Interviewer: The target is a DUF3775 domain-containing protein from Thiohalomonas denitrificans: MIELNPDIVRAVIERAREFQAQDSVVFPDEQTIPSDDAEWAMQVVAGHDEDTVLEEGRTLIDDLEPDQQVTLMALMWVGRGDFAPEEWEEALEQGRDLYADNTADILFSTPMVSDYLEEGLAALGYQE

The starting binder is a nanobody, numbered sequentially rather than by an antibody scheme: EVQLVESGGGLVQAGGSLRLSCVASGIIFLNGAMAWYRQPPGNERDWVATISRGSTVYADSVKGRFTVSRDNAKNTLYLQMNSLEPEDTATYYCWDNDRPIWGQGTLVTVSS

A model of the two together, with the target as the first chain:
């Protein structure tokens, strides 16, 4: 049983999916990984409407209580297969050890995070 | 097996600088979210900084003094620490969300 309303998780899923679908924004060279993230970020087109989607998703996550943010991280890890569903308490313990003001940044920078969150909900018995 | 190995720790005088490195071994260049944490002696682990694609964020206590960066060609995460204070004394760990895994830590001691 997760201590976070699944509808909140689904809202995060929608925000992450919207943000990551905008990754269709043209990158100068998708086959070449830049030497550092700051250089890569400066190649992204400034002023794109993705900033609004990102801000809404960031606010949604940042307004959650710390235990709820931990739950999101644990759901992603279970959905990605880093922990089995029966290892849910272990995933929560790792999330508590890691918890900081960086949950939204980690989630939105994780490729396929929306799918992992959906899989995590399903693995724990939530399929809506 | 993938491992994260921190290095660059040591003894430094207050006001000094150190650069920590975290090298990923095994298979993969680092392209997801990574972070630095530190554990002061006898205290809980504290977050220091996070780097992801497109952003870097810092804890307030280190902002302006520490800089996180990443060299994907070398599979290396860096933490440049300037204007070090005795309160920065801790074991510093890197963490990678892609597996997720922790490094073994490197000790930084800042003397007054």
């Amino acid at each position: 049983m997760i201590e976070l309303n699944p509808d909140i998780v689904r809202a995060v899923i929608e925000r992450a999916r919207e943000f990551q679908a905008q990754d269709s924004v043209v990158f100068p060279d998708e086959q070449t990984i830049p030497s550092d993230d700051a250089e890569w970020a400066m190649q992204v087109v400034a002023g794109h409407d993705e900033d609004t989607v990102l801000e809404e998703g960031r606010t949604l996550i940042d307004d959650l209580e710390p235990d709820q943010q931990v739950t999101l991280m644990a759901l992603m890890w279970v959905g990605r297969g880093d922990f089995a569903p029966e290892e849910w308490e272990e995933a929560l313990e790792q999330g508590r050890d890691l918890y900081a003001d960086n949950t939204a940044d980690i989630l939105f920078s994780t490729p396929m995070v929306s799918d992992y969150l959906e899989e995590g909900l399903a693995a724990l018995g939530y399929q809506e | 097996e993938v491992q994260l190995v921190e290095s660059g720790g040591g003894l430094v005088q207050a006001g000094g600088s150190l650069r920590l490195s975290c090298v990923a071994s095994g298979i993969i260049f680092l392209n997801g979210a990574m972070a630095w944490y530190r554990q002061p002696p006898g205290n809980e682990r504290d977050w220091v900084a996070t780097i992801s694609r497109g952003s870097t964020v810092y804890a307030d206590s280190v902002k302006g003094r520490f800089t996180v960066s990443r060299d994907n060609a070398k599979n290396t995460l860096y933490l440049q620490m300037n204007s070090l204070e005795p309160e920065d004394t801790a074991t510093y760990y890197c963490w990678d969300n892609d597996r997720p895994i922790w490094g073994q830590g490197t000790l930084v001691t800042v003397s007054s």

What is the site like?

Designer: The target's helices offer hydrophobic residues such as F19, W77 and I106 among polar ones such as R80 and D105, and its loops add P28 and N102. Structures and outcomes here are computed, not measured, with each change judged by its predicted interface. The starting nanobody, our first reference, has no reliable pose.

Interviewer: What do the binder changes T50H in CDR2 and N97Q in CDR3 do?

Designer: Predicted affinity decreases. Both side chains grow and stay polar, but neither design docks convincingly, so contacts cannot say why.

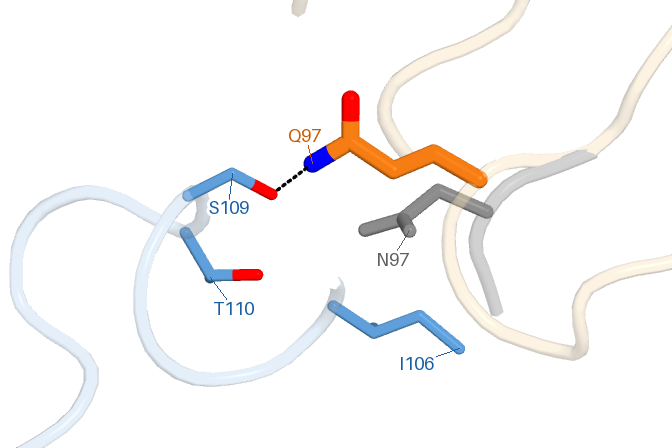
N97Q near target I106, S109 and T110, with the old binder overlaid on the new pose, the old side chain gray, the new orange and target residues blue. These views use one predicted model apiece and draw its polar contacts as dashes; the text goes by what most predictions agree on, which may be fewer bonds.

Interviewer: And F29H in CDR1 with P100H in CDR3?

Designer: The pair is predicted to be harmful. Histidines replace two nonpolar residues, and the placement remains too uncertain to interpret.

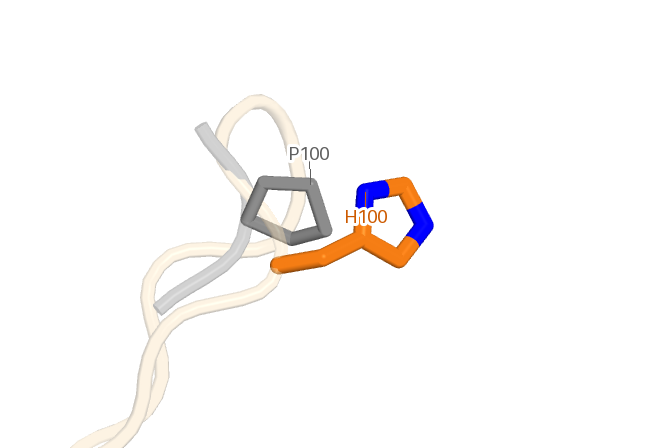
P100H, with the old binder overlaid on the new pose and no target residue close enough to draw.

Interviewer: What about F29W, R53L in CDR2, and P100L?

Designer: This mutant also lowers predicted affinity. These hydrophobic side chains bring no settled pose, and the start remains the reference.

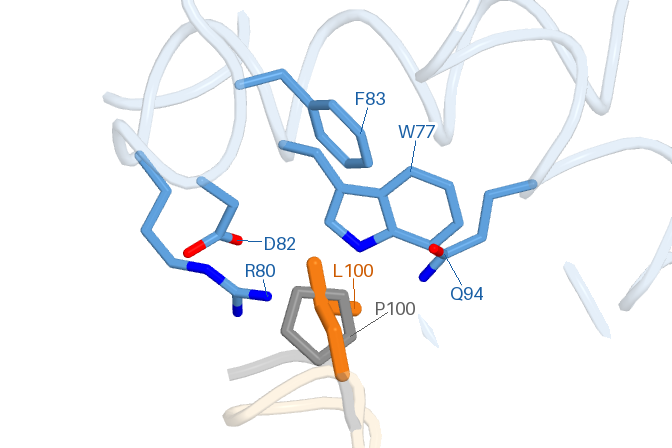
P100L with target W77, R80, D82, F83 and Q94.

Interviewer: How do G54F and V57L, both in CDR2, fare?

Designer: Predicted affinity increases greatly, and this becomes the reference. A credible pose appears, with binder F54 against target F19 and V44, and binder L57 against target N102 and D105. An aromatic ring where glycine has no side chain plausibly anchors the loop on a hydrophobic patch, although the longer leucine may share the credit.

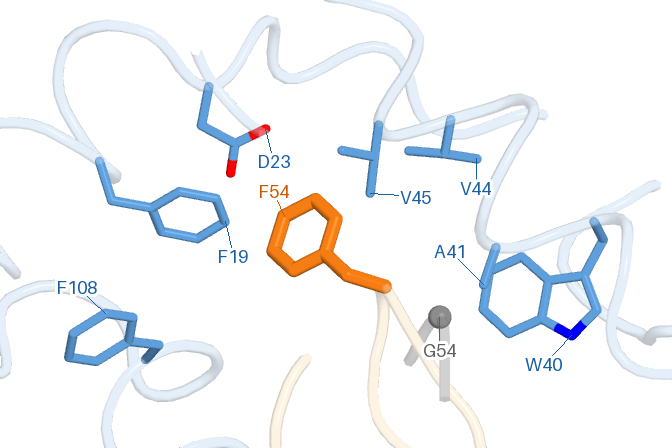
G54F among target residues including F19, V44 and F108.

Interviewer: What happens with A33V in CDR1, plus T50V and S52I in CDR2?

Designer: They are predicted to be very harmful. In the reference, binder A33 rests on target I106, binder T50 hydrogen-bonds to target N102, and binder S52 grazes the surface. The mutant has no dependable pose. Valine cannot make that hydrogen bond, and the added bulk may crowd the interface.

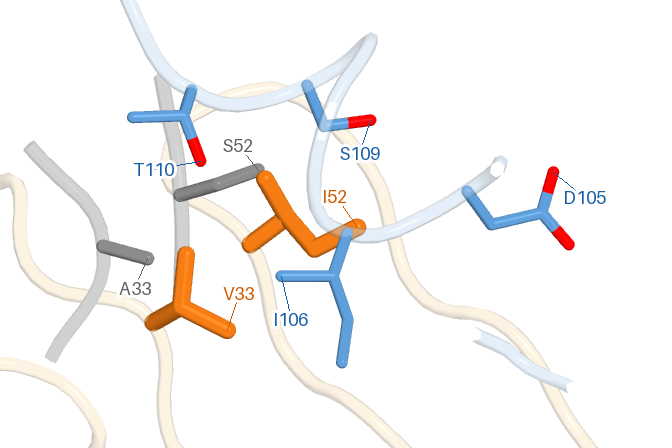
S52I and A33V with target D105, I106, S109 and T110.

Interviewer: And R53V, N97Y and P100L together?

Designer: They give a large increase in predicted affinity, and all are carried forward. Binder position 53 gives up a salt bridge to target D23 and contact with F27, settling against P28. Binder Y97 keeps the backbone hydrogen bond to target R80 and the packing against I106, while swapping hydrogen bonds to target W77 and T110 for one to N102. Binder L100 still meets target W77 and D82 but loses a backbone bond to Q94.

Some packing elsewhere disappears too, so the contacts do not readily explain the gain. Better overall fit may outweigh the lost bonds.

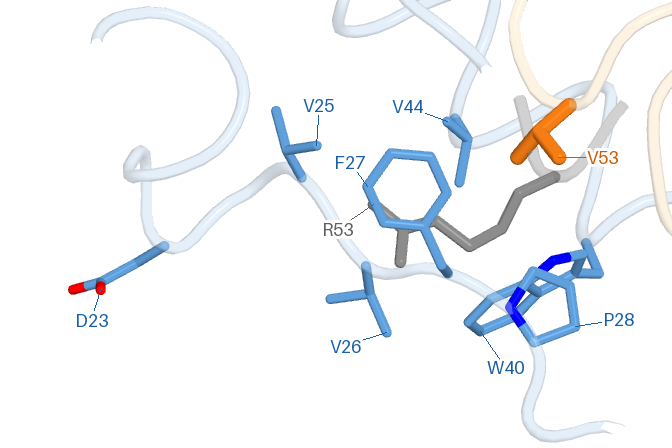
R53V with target residues including D23, F27 and P28.

Interviewer: What of N31D in CDR1, S52P, and D98G in CDR3?

Designer: Predicted affinity falls. Binder position 31 lets go of target P28, and position 98 loses its backbone hydrogen bond to target R80. The pose shifts, creating contacts elsewhere but breaking the bond from binder S55 to target D105. Proline and glycine may both disturb the loop shapes.

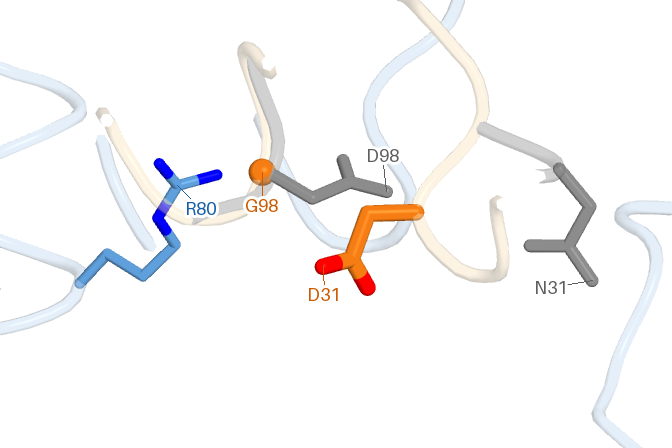
N31D and D98G with target R80, the old binder overlaid on the new pose.

Interviewer: Suppose the changes are V53G, F54P and Y97V?

Designer: Predicted affinity drops steeply. In the reference, binder F54 nestles among target F19, H48, F108 and S109, while binder V53 and Y97 make the contacts already described. Shrinking all three probably removes too much buried surface, and the mutant cannot be placed reliably.

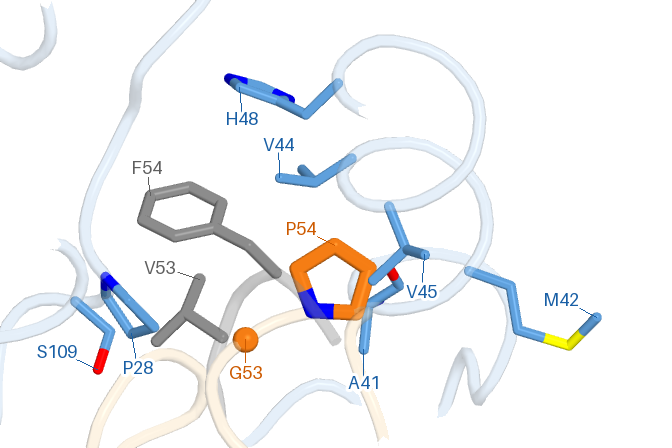
F54P and V53G overlaid on the earlier pose, near target residues including P28, H48 and S109.

Interviewer: How about L57I, Y97F and D98N?

Designer: That combination is predicted to be strongly harmful, conservative though it looks. Binder I57 no longer packs against target D105, binder F97 lacks the hydroxyl for bonding to target N102, and binder N98 only brushes target R80. The pose also moves. Any of these losses could matter.

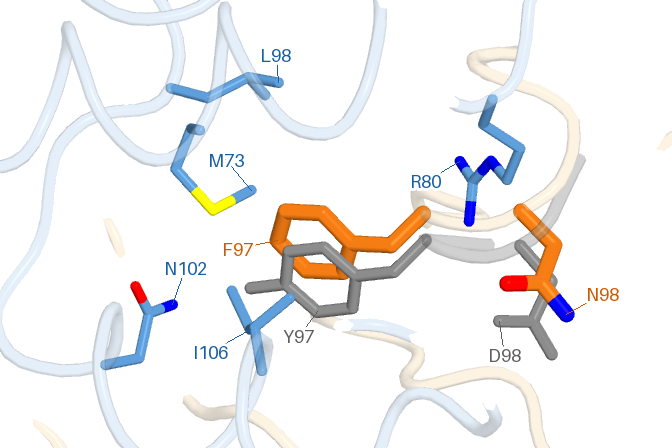
Y97F and D98N with target M73, R80, L98, N102 and I106.

Interviewer: What do F29L, A33V and L57H give?

Designer: A large decrease in predicted affinity. Yet binder position 29 extends its reach from target E30 to Q31 and T32, binder V33 presses on target I106, and binder H57 adds a hydrogen bond to target D105. Binder Y97 does lose its bond to target N102, which may contribute. Added contacts need not mean a better fit.

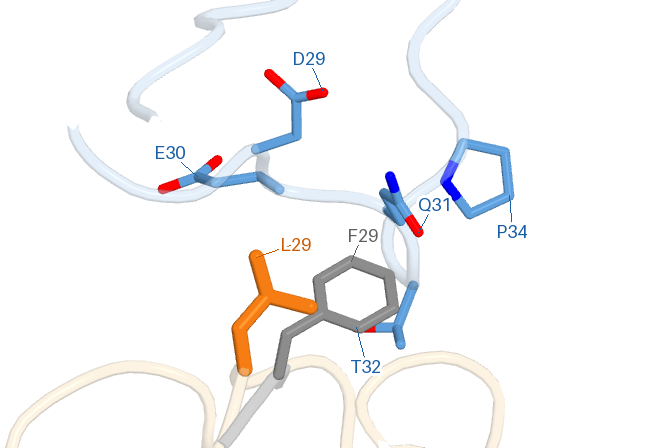
F29L beside target D29, E30, Q31, T32 and P34.

Interviewer: And the mutant with F29H, S55N and D98W?

Designer: It is predicted to be harmful. Binder H29 keeps the contact with target E30, and binder W98 the backbone bond to target R80. However, binder N55 loses serine's hydrogen bond to target D105, and binder Y97 its backbone bond to target R80. A short hydroxyl may suit that aspartate better than an amide.

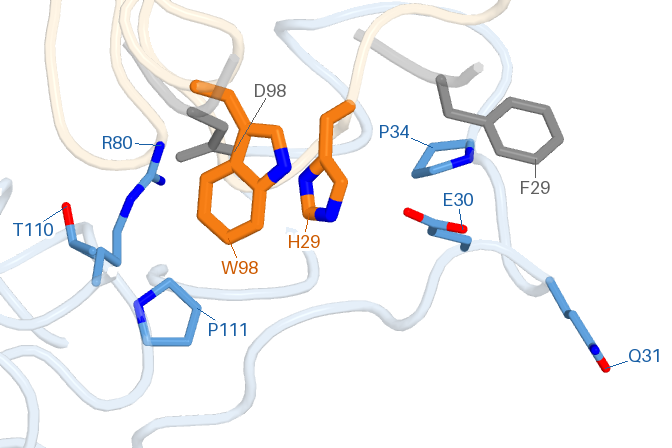
F29H and D98W with target residues including E30 and R80.

Interviewer: Where do I28W in CDR1, F29L and L57F lead?

Designer: To lower predicted affinity. Binder position 28 makes no lasting contact either way, and position 29 leaves target E30. Binder F57 keeps leucine's partners, but its ring may displace its neighbors: the hydrogen bond to target D105 passes from binder S55 to S52, and binder Y97 loses its bond to target N102.

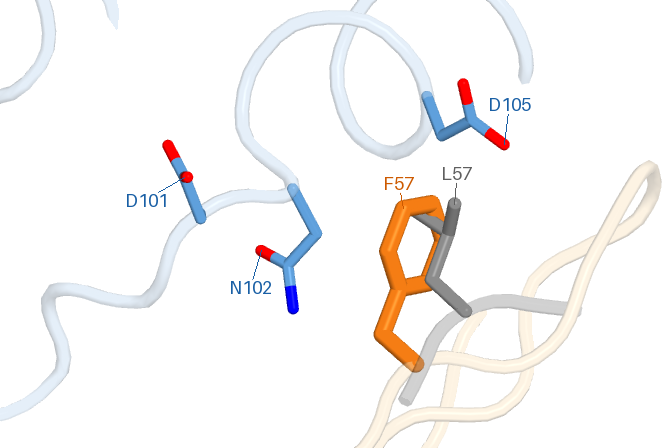
L57F with target D101, N102 and D105.

Interviewer: What about N31V with D98Q?

Designer: Predicted affinity decreases sharply. Binder Q98 keeps the backbone bond to target R80 and adds another hydrogen bond to it. Meanwhile, binder position 31 moves from target P28 to W40, and binder V53 also leaves P28. Releasing that target loop may cost more than the new bond supplies.

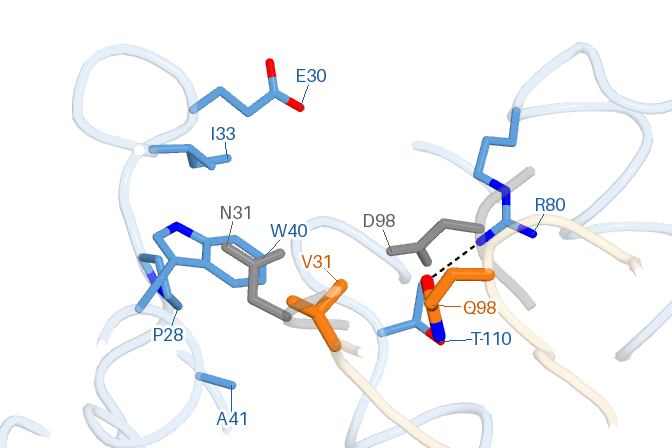
N31V and D98Q with target residues including P28, W40 and R80.

Interviewer: How do A33R and S55M compare with the reference?

Designer: They are predicted to be severely harmful. Binder A33 lies just beside target I106 and S109, where arginine probably lacks room, and methionine cannot replace the hydroxyl that binder S55 offers target D105. No trustworthy pose survives.

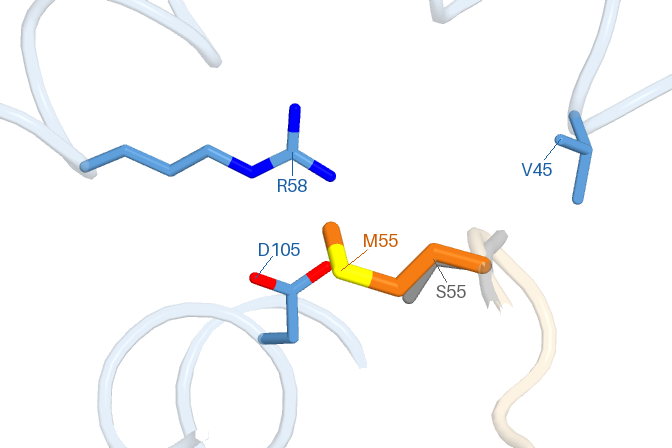
S55M overlaid on the earlier pose, with target V45, R58 and D105.

Interviewer: And V53R with Y97N?

Designer: Predicted affinity is far lower. With these starting residues restored, the nanobody docks differently: binder R53 engages target R80 instead of P28, and binder N97 meets target W40 instead of R80, N102 and I106. Binder L100 is still present, so it cannot deliver the earlier gain alone.

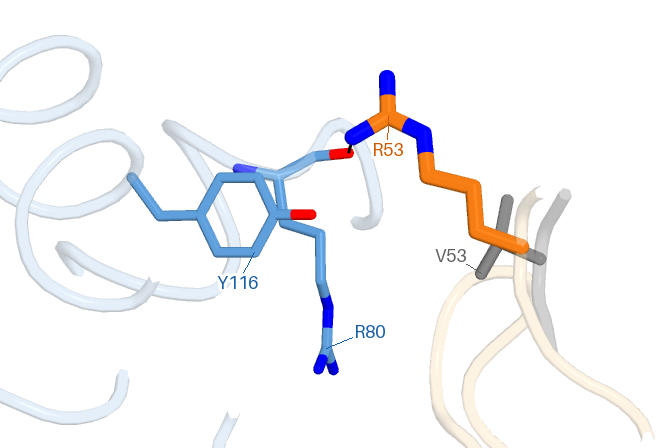
V53R with target R80 and Y116, the old binder overlaid on the new pose.

Interviewer: What comes of S52T, V53T and D98E?

Designer: They are predicted to be helpful, and this mutant becomes the reference. Binder T52 packs against target D105 and S109, which serine only skims. Binder T53, shaped like valine, stays on target P28, and binder E98 keeps the backbone bond to target R80. The extra methyl at binder position 52 may fill a small gap, though its effect is not isolated.

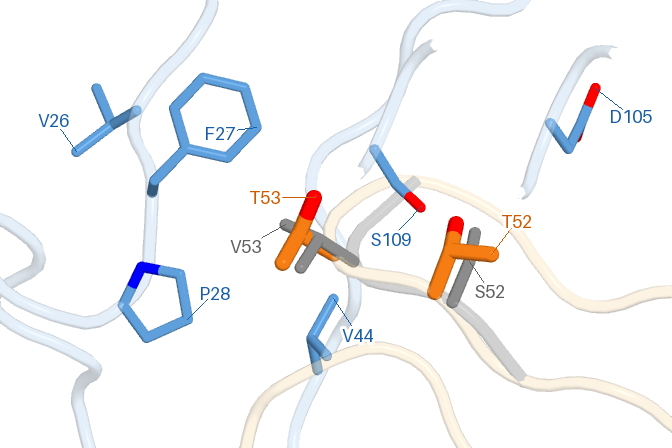
V53T and S52T with target residues including P28, D105 and S109.

Interviewer: And T52V with S55F?

Designer: Predicted affinity goes down. Binder V52 retains target S109 but not D105, and binder F55 trades the hydrogen bond to target D105 for packing against target L54. The pose shifts, and binder N31 leaves target P28. Removing both hydroxyls likely leaves the aspartate in less favorable surroundings.

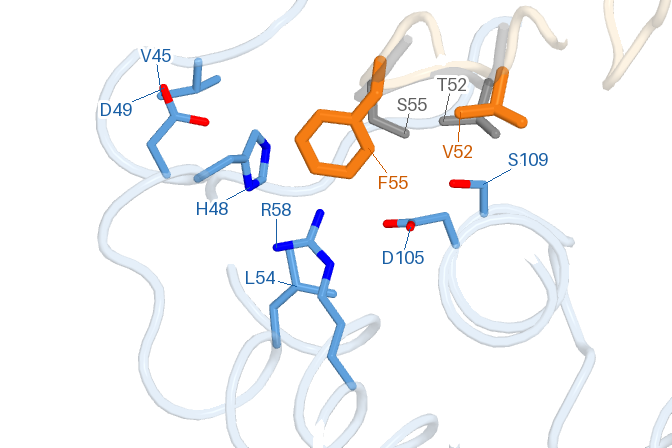
S55F and T52V with target residues including L54, D105 and S109.

Interviewer: Which design is best overall?

Designer: The one carrying S52T, R53T, G54F, V57L, N97Y, D98E and P100L, with a confidently modelled interface and far higher predicted affinity than the start: EVQLVESGGGLVQAGGSLRLSCVASGIIFLNGAMAWYRQPPGNERDWVATITTFSTLYADSVKGRFTVSRDNAKNTLYLQMNSLEPEDTATYYCWDYERLIWGQGTLVTVSS

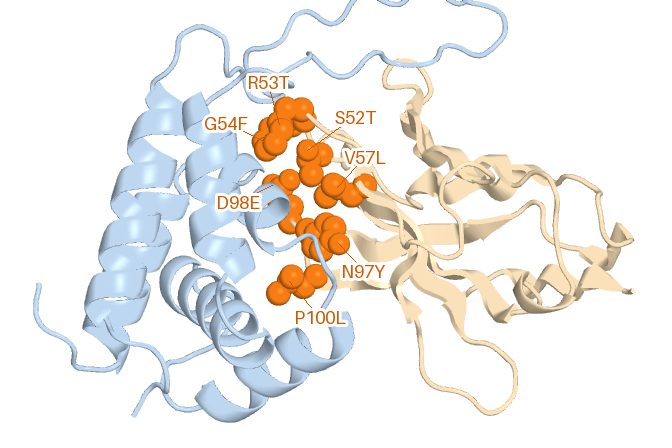
The whole final complex, target pale blue and binder pale orange, with side chains that differ from the start as orange spheres.

Interviewer: So what does this target want from a binder?

Designer: The changes come in groups, so individual preferences are inferences. In CDR2, the predictions favor an aromatic F54 against target F19, H48 and F108, a compact branched residue at 53 on target P28, and leucine at 57. They also favor small hydroxyl residues at binder positions 50, 52 and 55, around target N102 and D105.

In CDR3, they favor Y97, which links target R80, N102 and I106, and an acidic residue at 98 with a backbone bond to target R80. Binder L100 covers target W77 and D82, while binder Y37, W95 and W102 gather around target L98.

They disfavor mutants that enlarge binder A33, put proline or glycine at these interface positions, strip the hydroxyls facing target N102 and D105, or release target P28, even when new contacts appear elsewhere.